Substitutions in an antibody Fv against an Enterobacterales conserved domain protein

The target was a conserved domain protein from Enterobacterales, and the binder was an antibody Fv. All structures and binding outcomes described here were predicted by computation, and none was measured.

Target sequence: MKLIYCKFFKKKMPQLESQPFPGKLGKRIFYEISKEAWNFWIVQQTILINEKNIDVSSKENREFLMKKMEDFFFLK

Starting design: VH: QVQLVQSGAEVKKPGASVKVSCKAFGYTFTDYDIHWVRQAPGQGLEWVGWIDPKRDDTRYAQKFQGRVTMTRDTSISTAYMELSRLRSDDTAVYYCARDEDDEYYTSLAYWGQGTMVTVSS VL: DIQMTQSPSSVSASVGDRVTIACQASQSTLSWLNWYQQRPGKAPQLLIYKDDELASGVPSRFSGSGSGTDFTLTINSLQPEDFATYYCQQDYNTGWTFGGGTKLEIK

The two are predicted to dock like this:
Amino acid sequence: MKLIYCKFFKKKMPQLESQPFPGKLGKRIFYEISKEAWNFWIVQQTILINEKNIDVSSKENREFLMKKMEDFFFLK
Amino acid sequence: QVQLVQSGAEVKKPGASVKVSCKAFGYTFTDYDIHWVRQAPGQGLEWVGWIDPKRDDTRYAQKFQGRVTMTRDTSISTAYMELSRLRSDDTAVYYCARDEDDEYYTSLAYWGQGTMVTVSS
Amino acid sequence: DIQMTQSPSSVSASVGDRVTIACQASQSTLSWLNWYQQRPGKAPQLLIYKDDELASGVPSRFSGSGSGTDFTLTINSLQPEDFATYYCQQDYNTGWTFGGGTKLEIK
């Protein structure tokens, strides 16, 4: 179990086992966001998809979800 | 201008090791991951792994785990792939490619010219 | 791991023809699909990224479409330089996966 400083919960917590998706944001999340914070986002993403009836196959909606994820972890 | 220049062709016997180099030009070497992709004669592309030259962090395809080592020398902007315990089915062209990453996506926009590795008795 | 299935494995066509190439992922992800062109004896070149975006310098006769698990590369009005092998590729948290390739041959 590797610990990292989770920027969402602001304490040392277990790291994800691998980078969750490609790109700079996926790498940032791997090094800066704990496994628990990631799982919390997955729950929030599901709620958001259901509330807005989001078609996840749509390119525009995937970009929207990626922006919401970034804001969820780092904006607040 | 971004360019990746690879070392020359290699001929090896089964059981040996090979180390292929990939020298980067025209950008800050440590800012982008380097992928290694191979192609056996007449076959498709097969991802071998990648290295993050800034962190010296690597990831290998499961098929190659335990036989491949990816390293780099940041002082000369060069990435390396070493494949050990070679067998005849490792005969392939080995490419390096730069990961053209953005906040939300990646692609392989810049490729080396390829290095032919032939494994024969 | 994600498996990528391309069809057909080869197609024979004439200059001016319209060709479609299919790529199917074994599961849907939130990652992006890329297409690469490889001319004989050359390294692959990025053709399309993010499902349908043309890479720099790629002519508008190329287009990508699809979503989820089903993707298509379309080449309108084939030119002599388009005879090559085409690969789809998707990245996922377990690594990078290429399709088996589609060889486009001149008649």
């Amino acid at each position: 179990m590797k610990l990292i400083y989770c920027k969402f919960f602001k304490k040392k917590m277990p790291q994800l086992e691998s980078q969750p998706f490609p790109g700079k944001l996926g790498k940032r999340i791997f090094y800066e966001i704990s496994k628990e914070a990631w799982n919390f986002w997955i729950v929030q993403q599901t709620i958001l998809i259901n509330e807005k009836n989001i078609d996840v196959s749509s390119k525009e909606n995937r970009e929207f979800l990626m922006k919401k994820m970034e804001d969820f972890f780092f904006l607040k | 201008q971004v360019q990746l220049v690879q070392s020359g062709a290699e001929v090896k016997k089964p059981g040996a090791s090979v180390k292929v180099s990939c020298k980067a030009f025209g950008y800050t070497f440590t800012d982008y991951d380097i992928h290694w992709v191979r192609q056996a004669p007449g076959q498709g592309l097969e991802w071998v792994g990648w290295i993050d030259p800034k962190r010296d962090d690597t990831r290998y395809a499961q098929k190659f785990q335990g036989r491949v080592t990816m390293t780099r020398d940041t002082s000369i902007s060069t990435a390396y792939m070493e494949l050990s315990r070679l067998r005849s089915d490792d005969t392939a062209v080995y490419y390096c490619a730069r990961d053209e990453d953005d906040e939300y996506y990646t692609s392989l926009a810049y490729w080396g010219q390829g290095t032919m590795v032939t494994v024969s008795s | 791991d994600i498996q990528m299935t391309q069809s057909p494995s080869s197609v024979s066509a004439s200059v001016g023809d319209r060709v479609t190439i299919a790529c199917q992922a074994s599961q849907s992800t939130l990652s992006w699909l890329n297409w690469y062109q490889q001319r004989p004896g050359k390294a692959p070149q990025l053709l399309i990224y993010k499902d349908d975006e043309l890479a720099s310098g790629v002519p508008s006769r190329f287009s990508g479409s699809g979503s989820g698990t089903d993707f298509t590369l379309t080449i309108n009005s084939l030119q002599p330089e388009d005879f090559a092998t085409y690969y789809c590729q998707q990245d996922y948290n377990t690594g990078w996966t290429f399709g088996g390739g589609t060889k486009l041959e001149i008649k």

Residues are numbered sequentially along each chain, not by an antibody scheme. In the starting model, heavy-chain CDR-H3 lay along target P22 to L25. Its D102 and E103 made backbone hydrogen bonds with target K24 and L25, and its Y104 rested against target L25 and M66. Heavy-chain D33 and D52 formed salt bridges with target K27. The light chain met the target helix bearing K59, R62 and E63, using hydrophobic side chains from CDR-L1 and charged ones from CDR-L2.

Trial 1. With heavy-chain D52A+E103L+Y104R and light-chain L30R, the binder was predicted to hold the target less firmly. No reliable pose emerged, so only the old contacts offered clues. Alanine could not keep the salt bridge to target K27, and arginines replaced side chains that had packed against target L25, M66 and R62, possibly adding repulsion at R62.

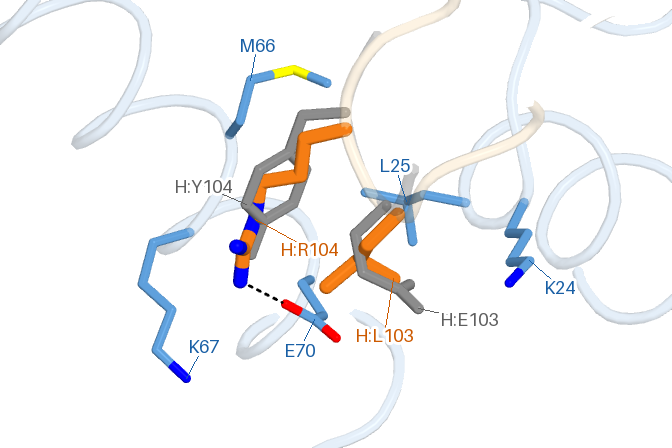
Heavy-chain Y104R+E103L beside target K24, L25, M66 and E70, with old side chains in gray, new ones in orange and target residues in blue. The close-ups each come from a single predicted structure, whose polar contacts are dashed; some don't hold up in repeat predictions, and the text doesn't count them.

Trial 2. The predicted effect of heavy-chain R55E+D57S+Y105G and light-chain N93G, judged against the starting design, was a reduction in binding. Heavy-chain R55 and D57 had contacted target Y31, and light-chain N93 had leaned on target P20. The variant could not be placed with confidence. It may have lost those contacts, or the glycines may have loosened the CDR3 loops.

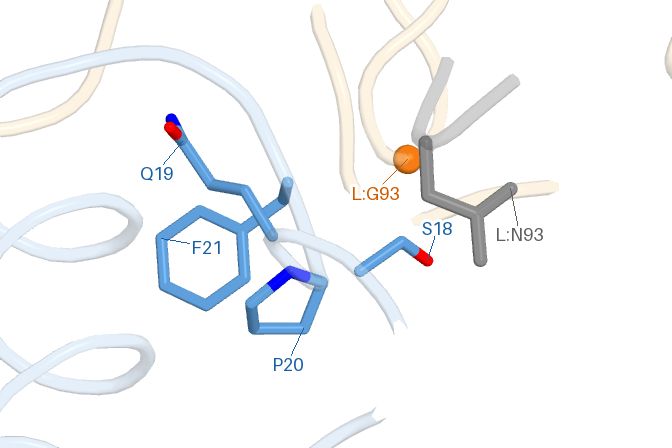
Light-chain N93G beside target S18, Q19, P20 and F21.

Trial 3. Introducing heavy-chain R55V+E103D and light-chain W32Y+D52E lowered predicted affinity, leaving the starting design as the current lead. Light-chain W32 had covered target K59, R62 and E63, and light-chain D52 had paired with K59. Even conservative substitutions alter a side chain's reach, but the pose was too uncertain to reveal a cause.

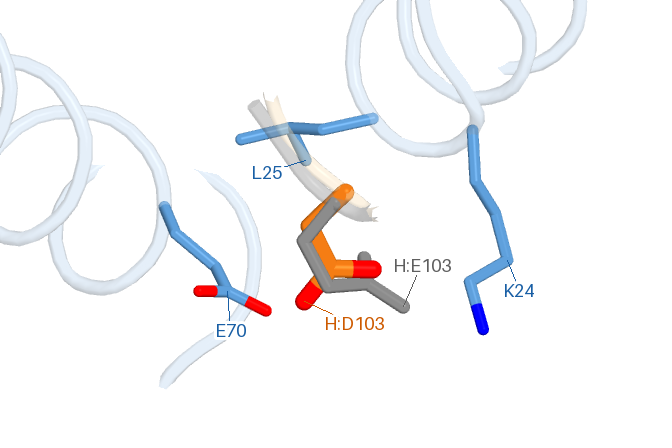
Heavy-chain E103D beside target K24, L25 and E70.

Trial 4. With heavy-chain R55H+D99E+T106S and light-chain D91N, the modelled binder held the target more firmly and became the current lead. Heavy-chain H55 removed a positive charge close to target K27 and hydrogen-bonded to target Y31. Heavy-chain S106 exchanged packing on target P22 for a hydrogen bond to the G23 backbone, which glycine leaves accessible. Heavy-chain E99 only grazed G23, and light-chain N91 stayed against P22. Less repulsion and the new hydrogen bonds could both have helped.

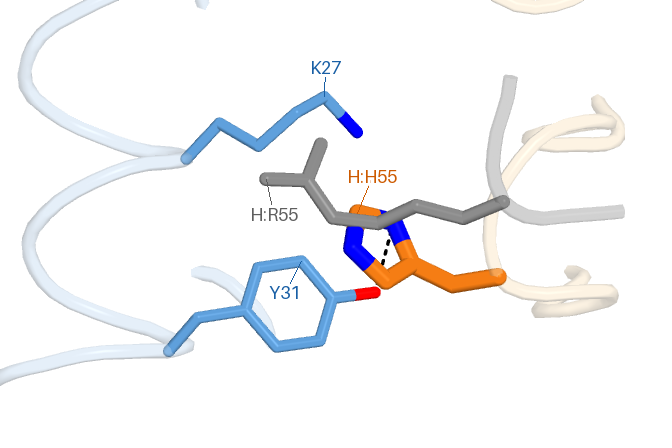
Heavy-chain R55H beside target K27 and Y31.

Trial 5. The computed effect of heavy-chain D33N and light-chain T94D was an improvement in binding, and both were kept. Heavy-chain N33 held target K27 by a hydrogen bond in place of a salt bridge. Light-chain T94 had packed against target Q19, F21 and P22, whereas D94 settled on Q19 and hydrogen-bonded to its backbone, perhaps anchoring that loop more precisely.

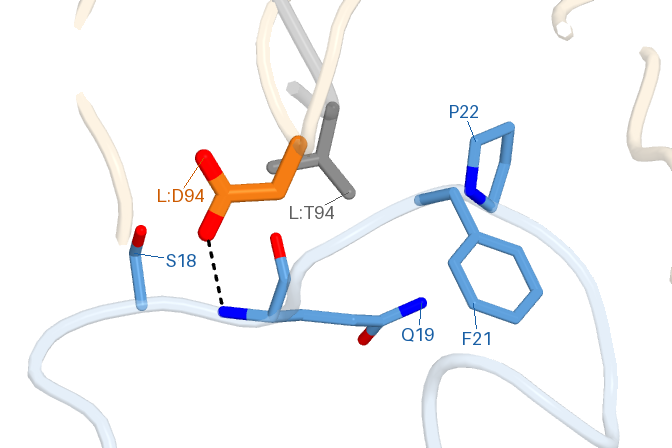
Light-chain T94D beside target S18, Q19, F21 and P22.

Trial 6. Introducing light-chain D52Y+E53W lowered predicted affinity, and the pair was dropped. Both acids had formed salt bridges with target K59, and neither aromatic replacement found a lasting contact. Light-chain D51 took up a bridge to K59, apparently without making up the loss. This lysine seemed better served by carboxylates than by large rings.

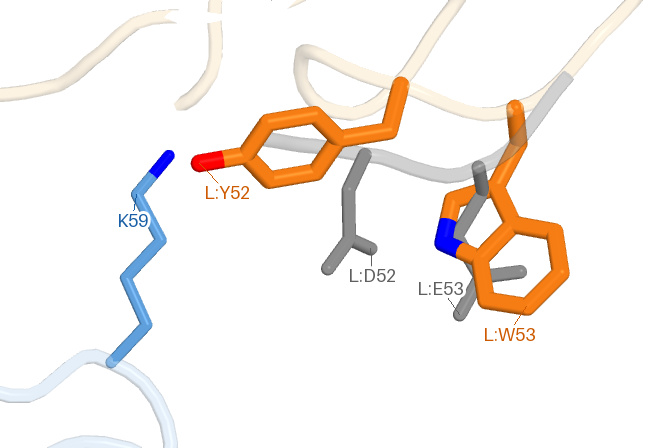
Light-chain D52Y+E53W beside target K59.

Trial 7. With heavy-chain R59F+Y104E and light-chain D94L, the binder was expected to hold the target far less firmly, and it had no dependable pose. Phenylalanine and leucine could not supply the earlier side-chain hydrogen bonds to the backbone of target E17 and Q19. Heavy-chain Y104 had touched target L25 and M66 and bonded to E70, so glutamate there would probably have faced both hydrophobic surface and a like charge.

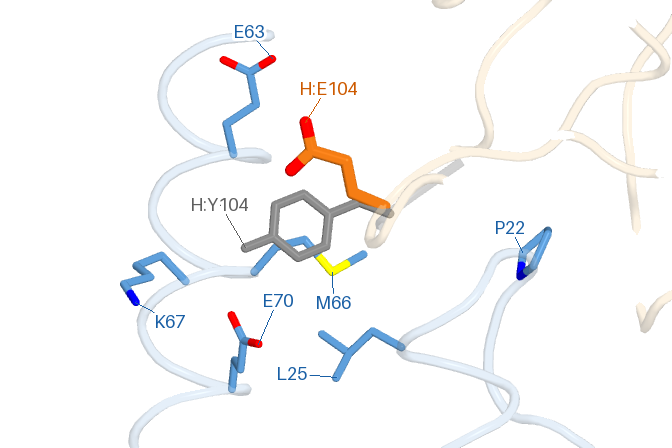
Heavy-chain Y104E beside target L25, E63, M66 and E70.

Trial 8. Judged against the current lead, heavy-chain S106T and light-chain N91D brought a large reduction in predicted binding. Both restored starting residues, and both packed against target P22. The hydrogen bond to the target G23 backbone disappeared, as did the bond from heavy-chain H55 to target Y31 and the backbone pairing of light-chain D94 with target Q19. This suggested that heavy-chain S106, light-chain N91 or both supported the wider interface, and both were retained.

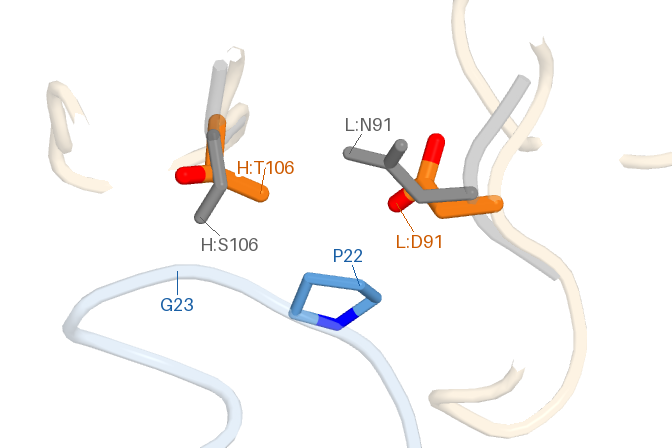
Heavy-chain S106T and light-chain N91D beside target P22 and G23.

Trial 9. Introducing heavy-chain D52L+D101T+E103A and light-chain D52K sharply lowered computed affinity. No trustworthy pose was found, but charge offered a plausible explanation. Heavy-chain D52 had paired with target K27 and light-chain D52 with target K59, and the variant offered these lysines a leucine and another lysine instead.

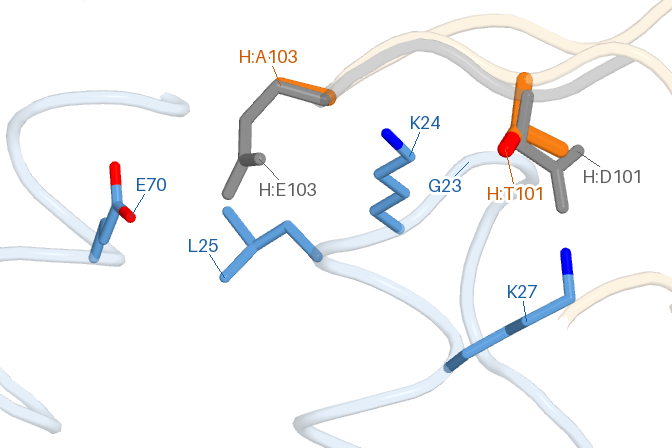
Heavy-chain E103A+D101T beside target G23, K24, L25, K27 and E70.

Trial 10. With light-chain L30F+W32Y+D51A, the binder was predicted to hold the target more firmly, and it became the current lead. Light-chain F30 stayed against target R62, while light-chain Y32 met target P22 instead of R62 and E63. Light-chain A51 gave up the salt bridge to R62, and the bridges from light-chain K50 and E53 also lapsed. Meanwhile, heavy-chain Y104 gained packing on target E63 and heavy-chain Y105 hydrogen-bonded to it. The rearranged aromatic contacts may have outweighed the lost charge pairs.

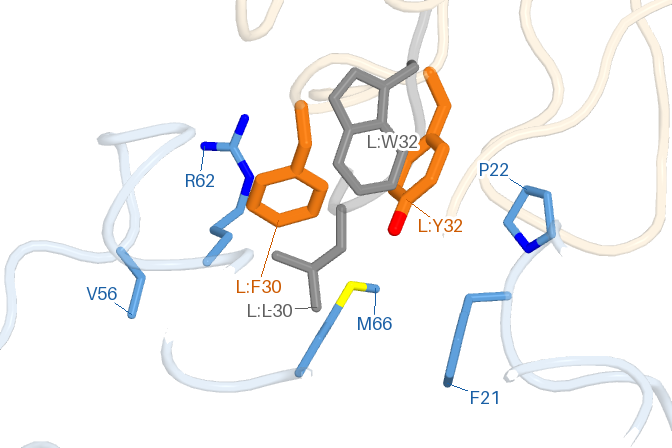
Light-chain L30F+W32Y beside target F21, P22, V56, R62 and M66, with the old binder laid onto the new pose.

Trial 11. The modelled effect of heavy-chain E103D and light-chain F30W was a large reduction in binding. The shorter aspartate kept the backbone bonds to target K24 and L25 and no longer sat near the like charge of E70. The tryptophan reached target V56 as well as R62. Light-chain S31 and K50 lost contacts with target K59, though light-chain E53 regained its bridge. These mixed changes did not explain so large a drop.

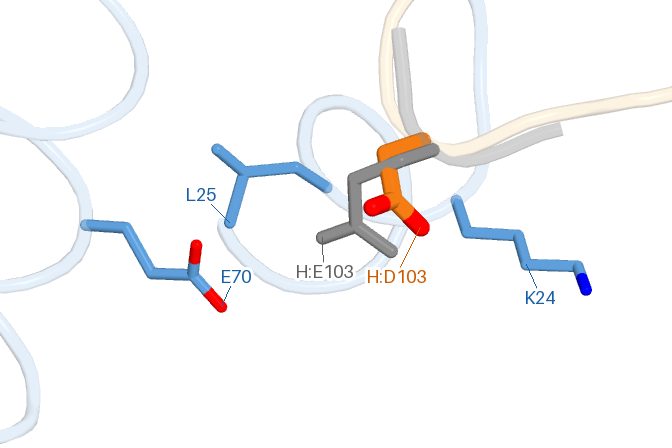
Heavy-chain E103D beside target K24, L25 and E70.

Trial 12. Introducing heavy-chain E103H+S106Y and light-chain S31W greatly lowered predicted affinity. The histidine hydrogen-bonded to target E70, the tyrosine covered target P22 and G23, and the tryptophan spread over target S58, K59 and R62. However, the serine's hydrogen bond to R62 was gone, and heavy-chain D102 lost its backbone pairing with target K24. The added bulk may have displaced CDR-H3 even as it made new contacts.

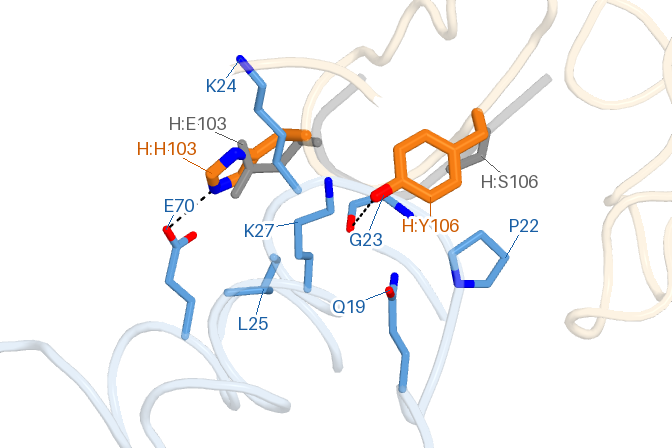
Heavy-chain E103H+S106Y beside target P22, G23, K24, L25 and E70.

Trial 13. With heavy-chain S107W+A109L and light-chain Y92W, the modelled binder held the target more firmly, and all three were carried forward. Light-chain Y92 had only brushed target P20 to P22, whereas the larger W92 packed against F21. Neither heavy-chain position contacted the target steadily, before or after. Nearby, heavy-chain D101 gained a salt bridge and a backbone hydrogen bond to target K24, and heavy-chain E103 settled against target L25, so an indirect effect on loop shape was also possible.

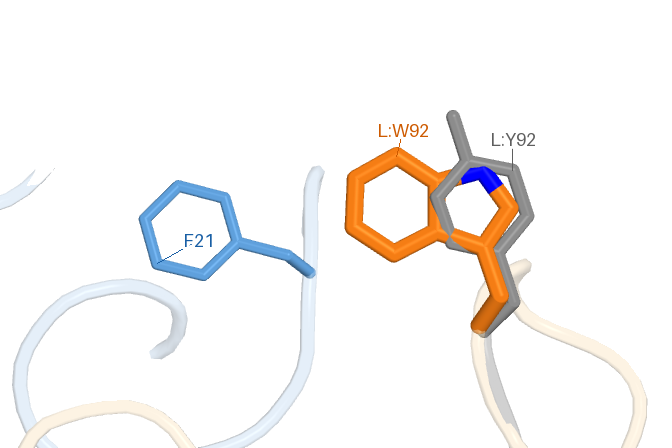
Light-chain Y92W beside target F21.

Trial 14. Against the current lead, the computed effect of heavy-chain D52P+D57N+D102A+S106T was a large reduction in binding. The replaced residues had bonded to target K27, Y31, K24 and G23. With the pose unresolved, plausible causes included the loss of negative charge near the target lysines, distortion of CDR-H2 by proline, and the return of threonine at heavy-chain position 106.

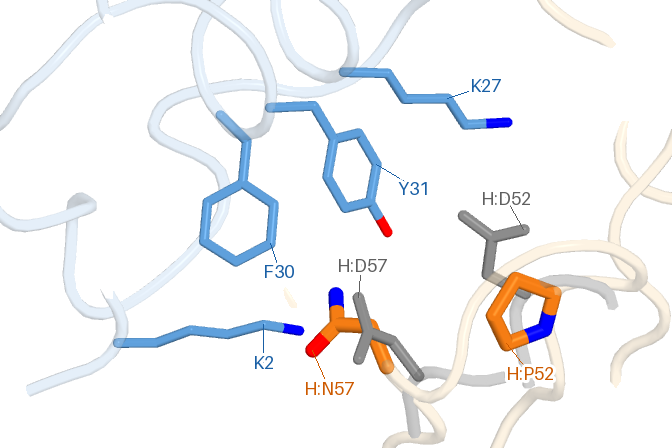
Heavy-chain D57N+D52P beside target K2, K27, F30 and Y31.

Trial 15. Introducing heavy-chain R59N+E103V and light-chain S31W+K50Y lowered predicted affinity steeply. The asparagine no longer reached the target E17 backbone, and the valine kept its backbone bonds but lost packing on target L25. Heavy-chain D101 switched from target K24 to K27, while heavy-chain D52 lost its bridge to K27. The new light-chain rings added packing around target K59, but the overall exchange appeared unfavorable.

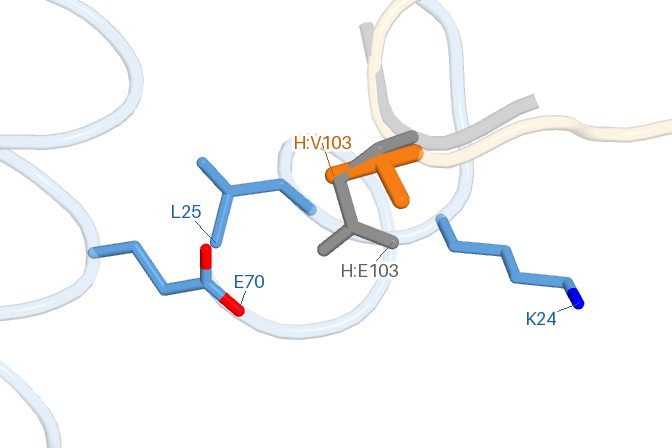
Heavy-chain E103V beside target K24, L25 and E70.

Trial 16. With heavy-chain H55N+Y104L and light-chain Y32F+E53Y, the binder was predicted to hold the target far less firmly. Heavy-chain L104 and light-chain F32 kept their packing partners, but heavy-chain N55 scarcely reached target Y31, and light-chain Y53 could not form the salt bridge to target K59. Heavy-chain E99 and D101 replaced heavy-chain N33 and D52 as partners of target K27, suggesting that the arrangement around this lysine mattered as well as the charge.

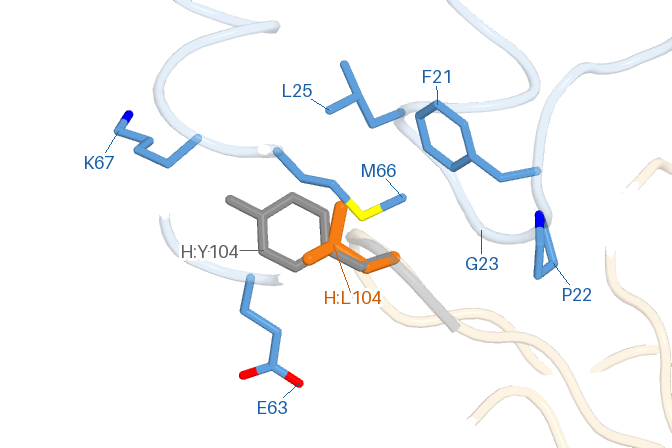
Heavy-chain Y104L beside target P22, L25, E63 and M66.

The best design came from trial 13 and was predicted to bind far better than the start. It carried heavy-chain D33N+R55H+D99E+T106S+S107W+A109L and light-chain L30F+W32Y+D51A+D91N+Y92W+T94D.

Final design: VH: QVQLVQSGAEVKKPGASVKVSCKAFGYTFTDYNIHWVRQAPGQGLEWVGWIDPKHDDTRYAQKFQGRVTMTRDTSISTAYMELSRLRSDDTAVYYCAREEDDEYYSWLLYWGQGTMVTVSS VL: DIQMTQSPSSVSASVGDRVTIACQASQSTFSYLNWYQQRPGKAPQLLIYKADELASGVPSRFSGSGSGTDFTLTINSLQPEDFATYYCQQNWNDGWTFGGGTKLEIK

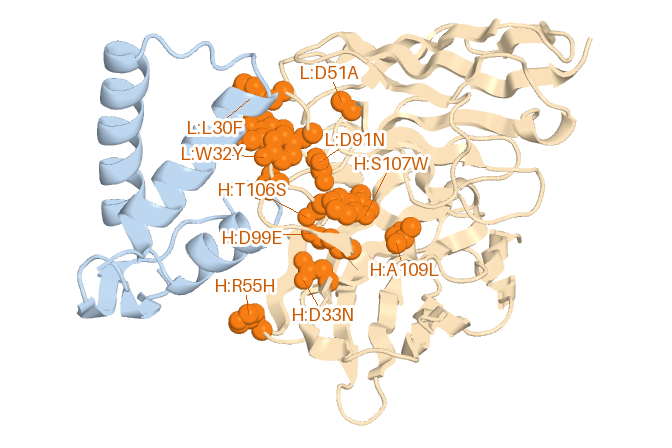
The whole final complex, with the target in pale blue, the binder in pale orange and side chains that differ from the start as orange spheres.

Because substitutions always came in groups, the preferences at single positions remained inferences. The predictions favored a heavy-chain CDR-H3 whose backbone paired with target K24 and L25, with acidic D101 at K24, small polar S106 at G23, and Y104 and Y105 against the target surface of L25, E63 and M66. Around target K27 and Y31, they favored heavy-chain N33 and H55 alongside acidic D52 and D57. On the light chain, they favored aromatic F30, Y32 and W92 against target R62, P22 and F21, acidic D52 and E53 facing target K59, and polar D94 beside target S18 and Q19.

The predictions disfavored stripping acids from position 52 of either chain, or adding bulk at heavy-chain S106 or light-chain S31. Every variant that replaced heavy-chain E103 or Y104 also fared worse, even though E103 sat near the like charge of target E70. Extra packing was favored when the backbone pairing and the bonds around target K27 stayed intact, though that alone did not guarantee a gain.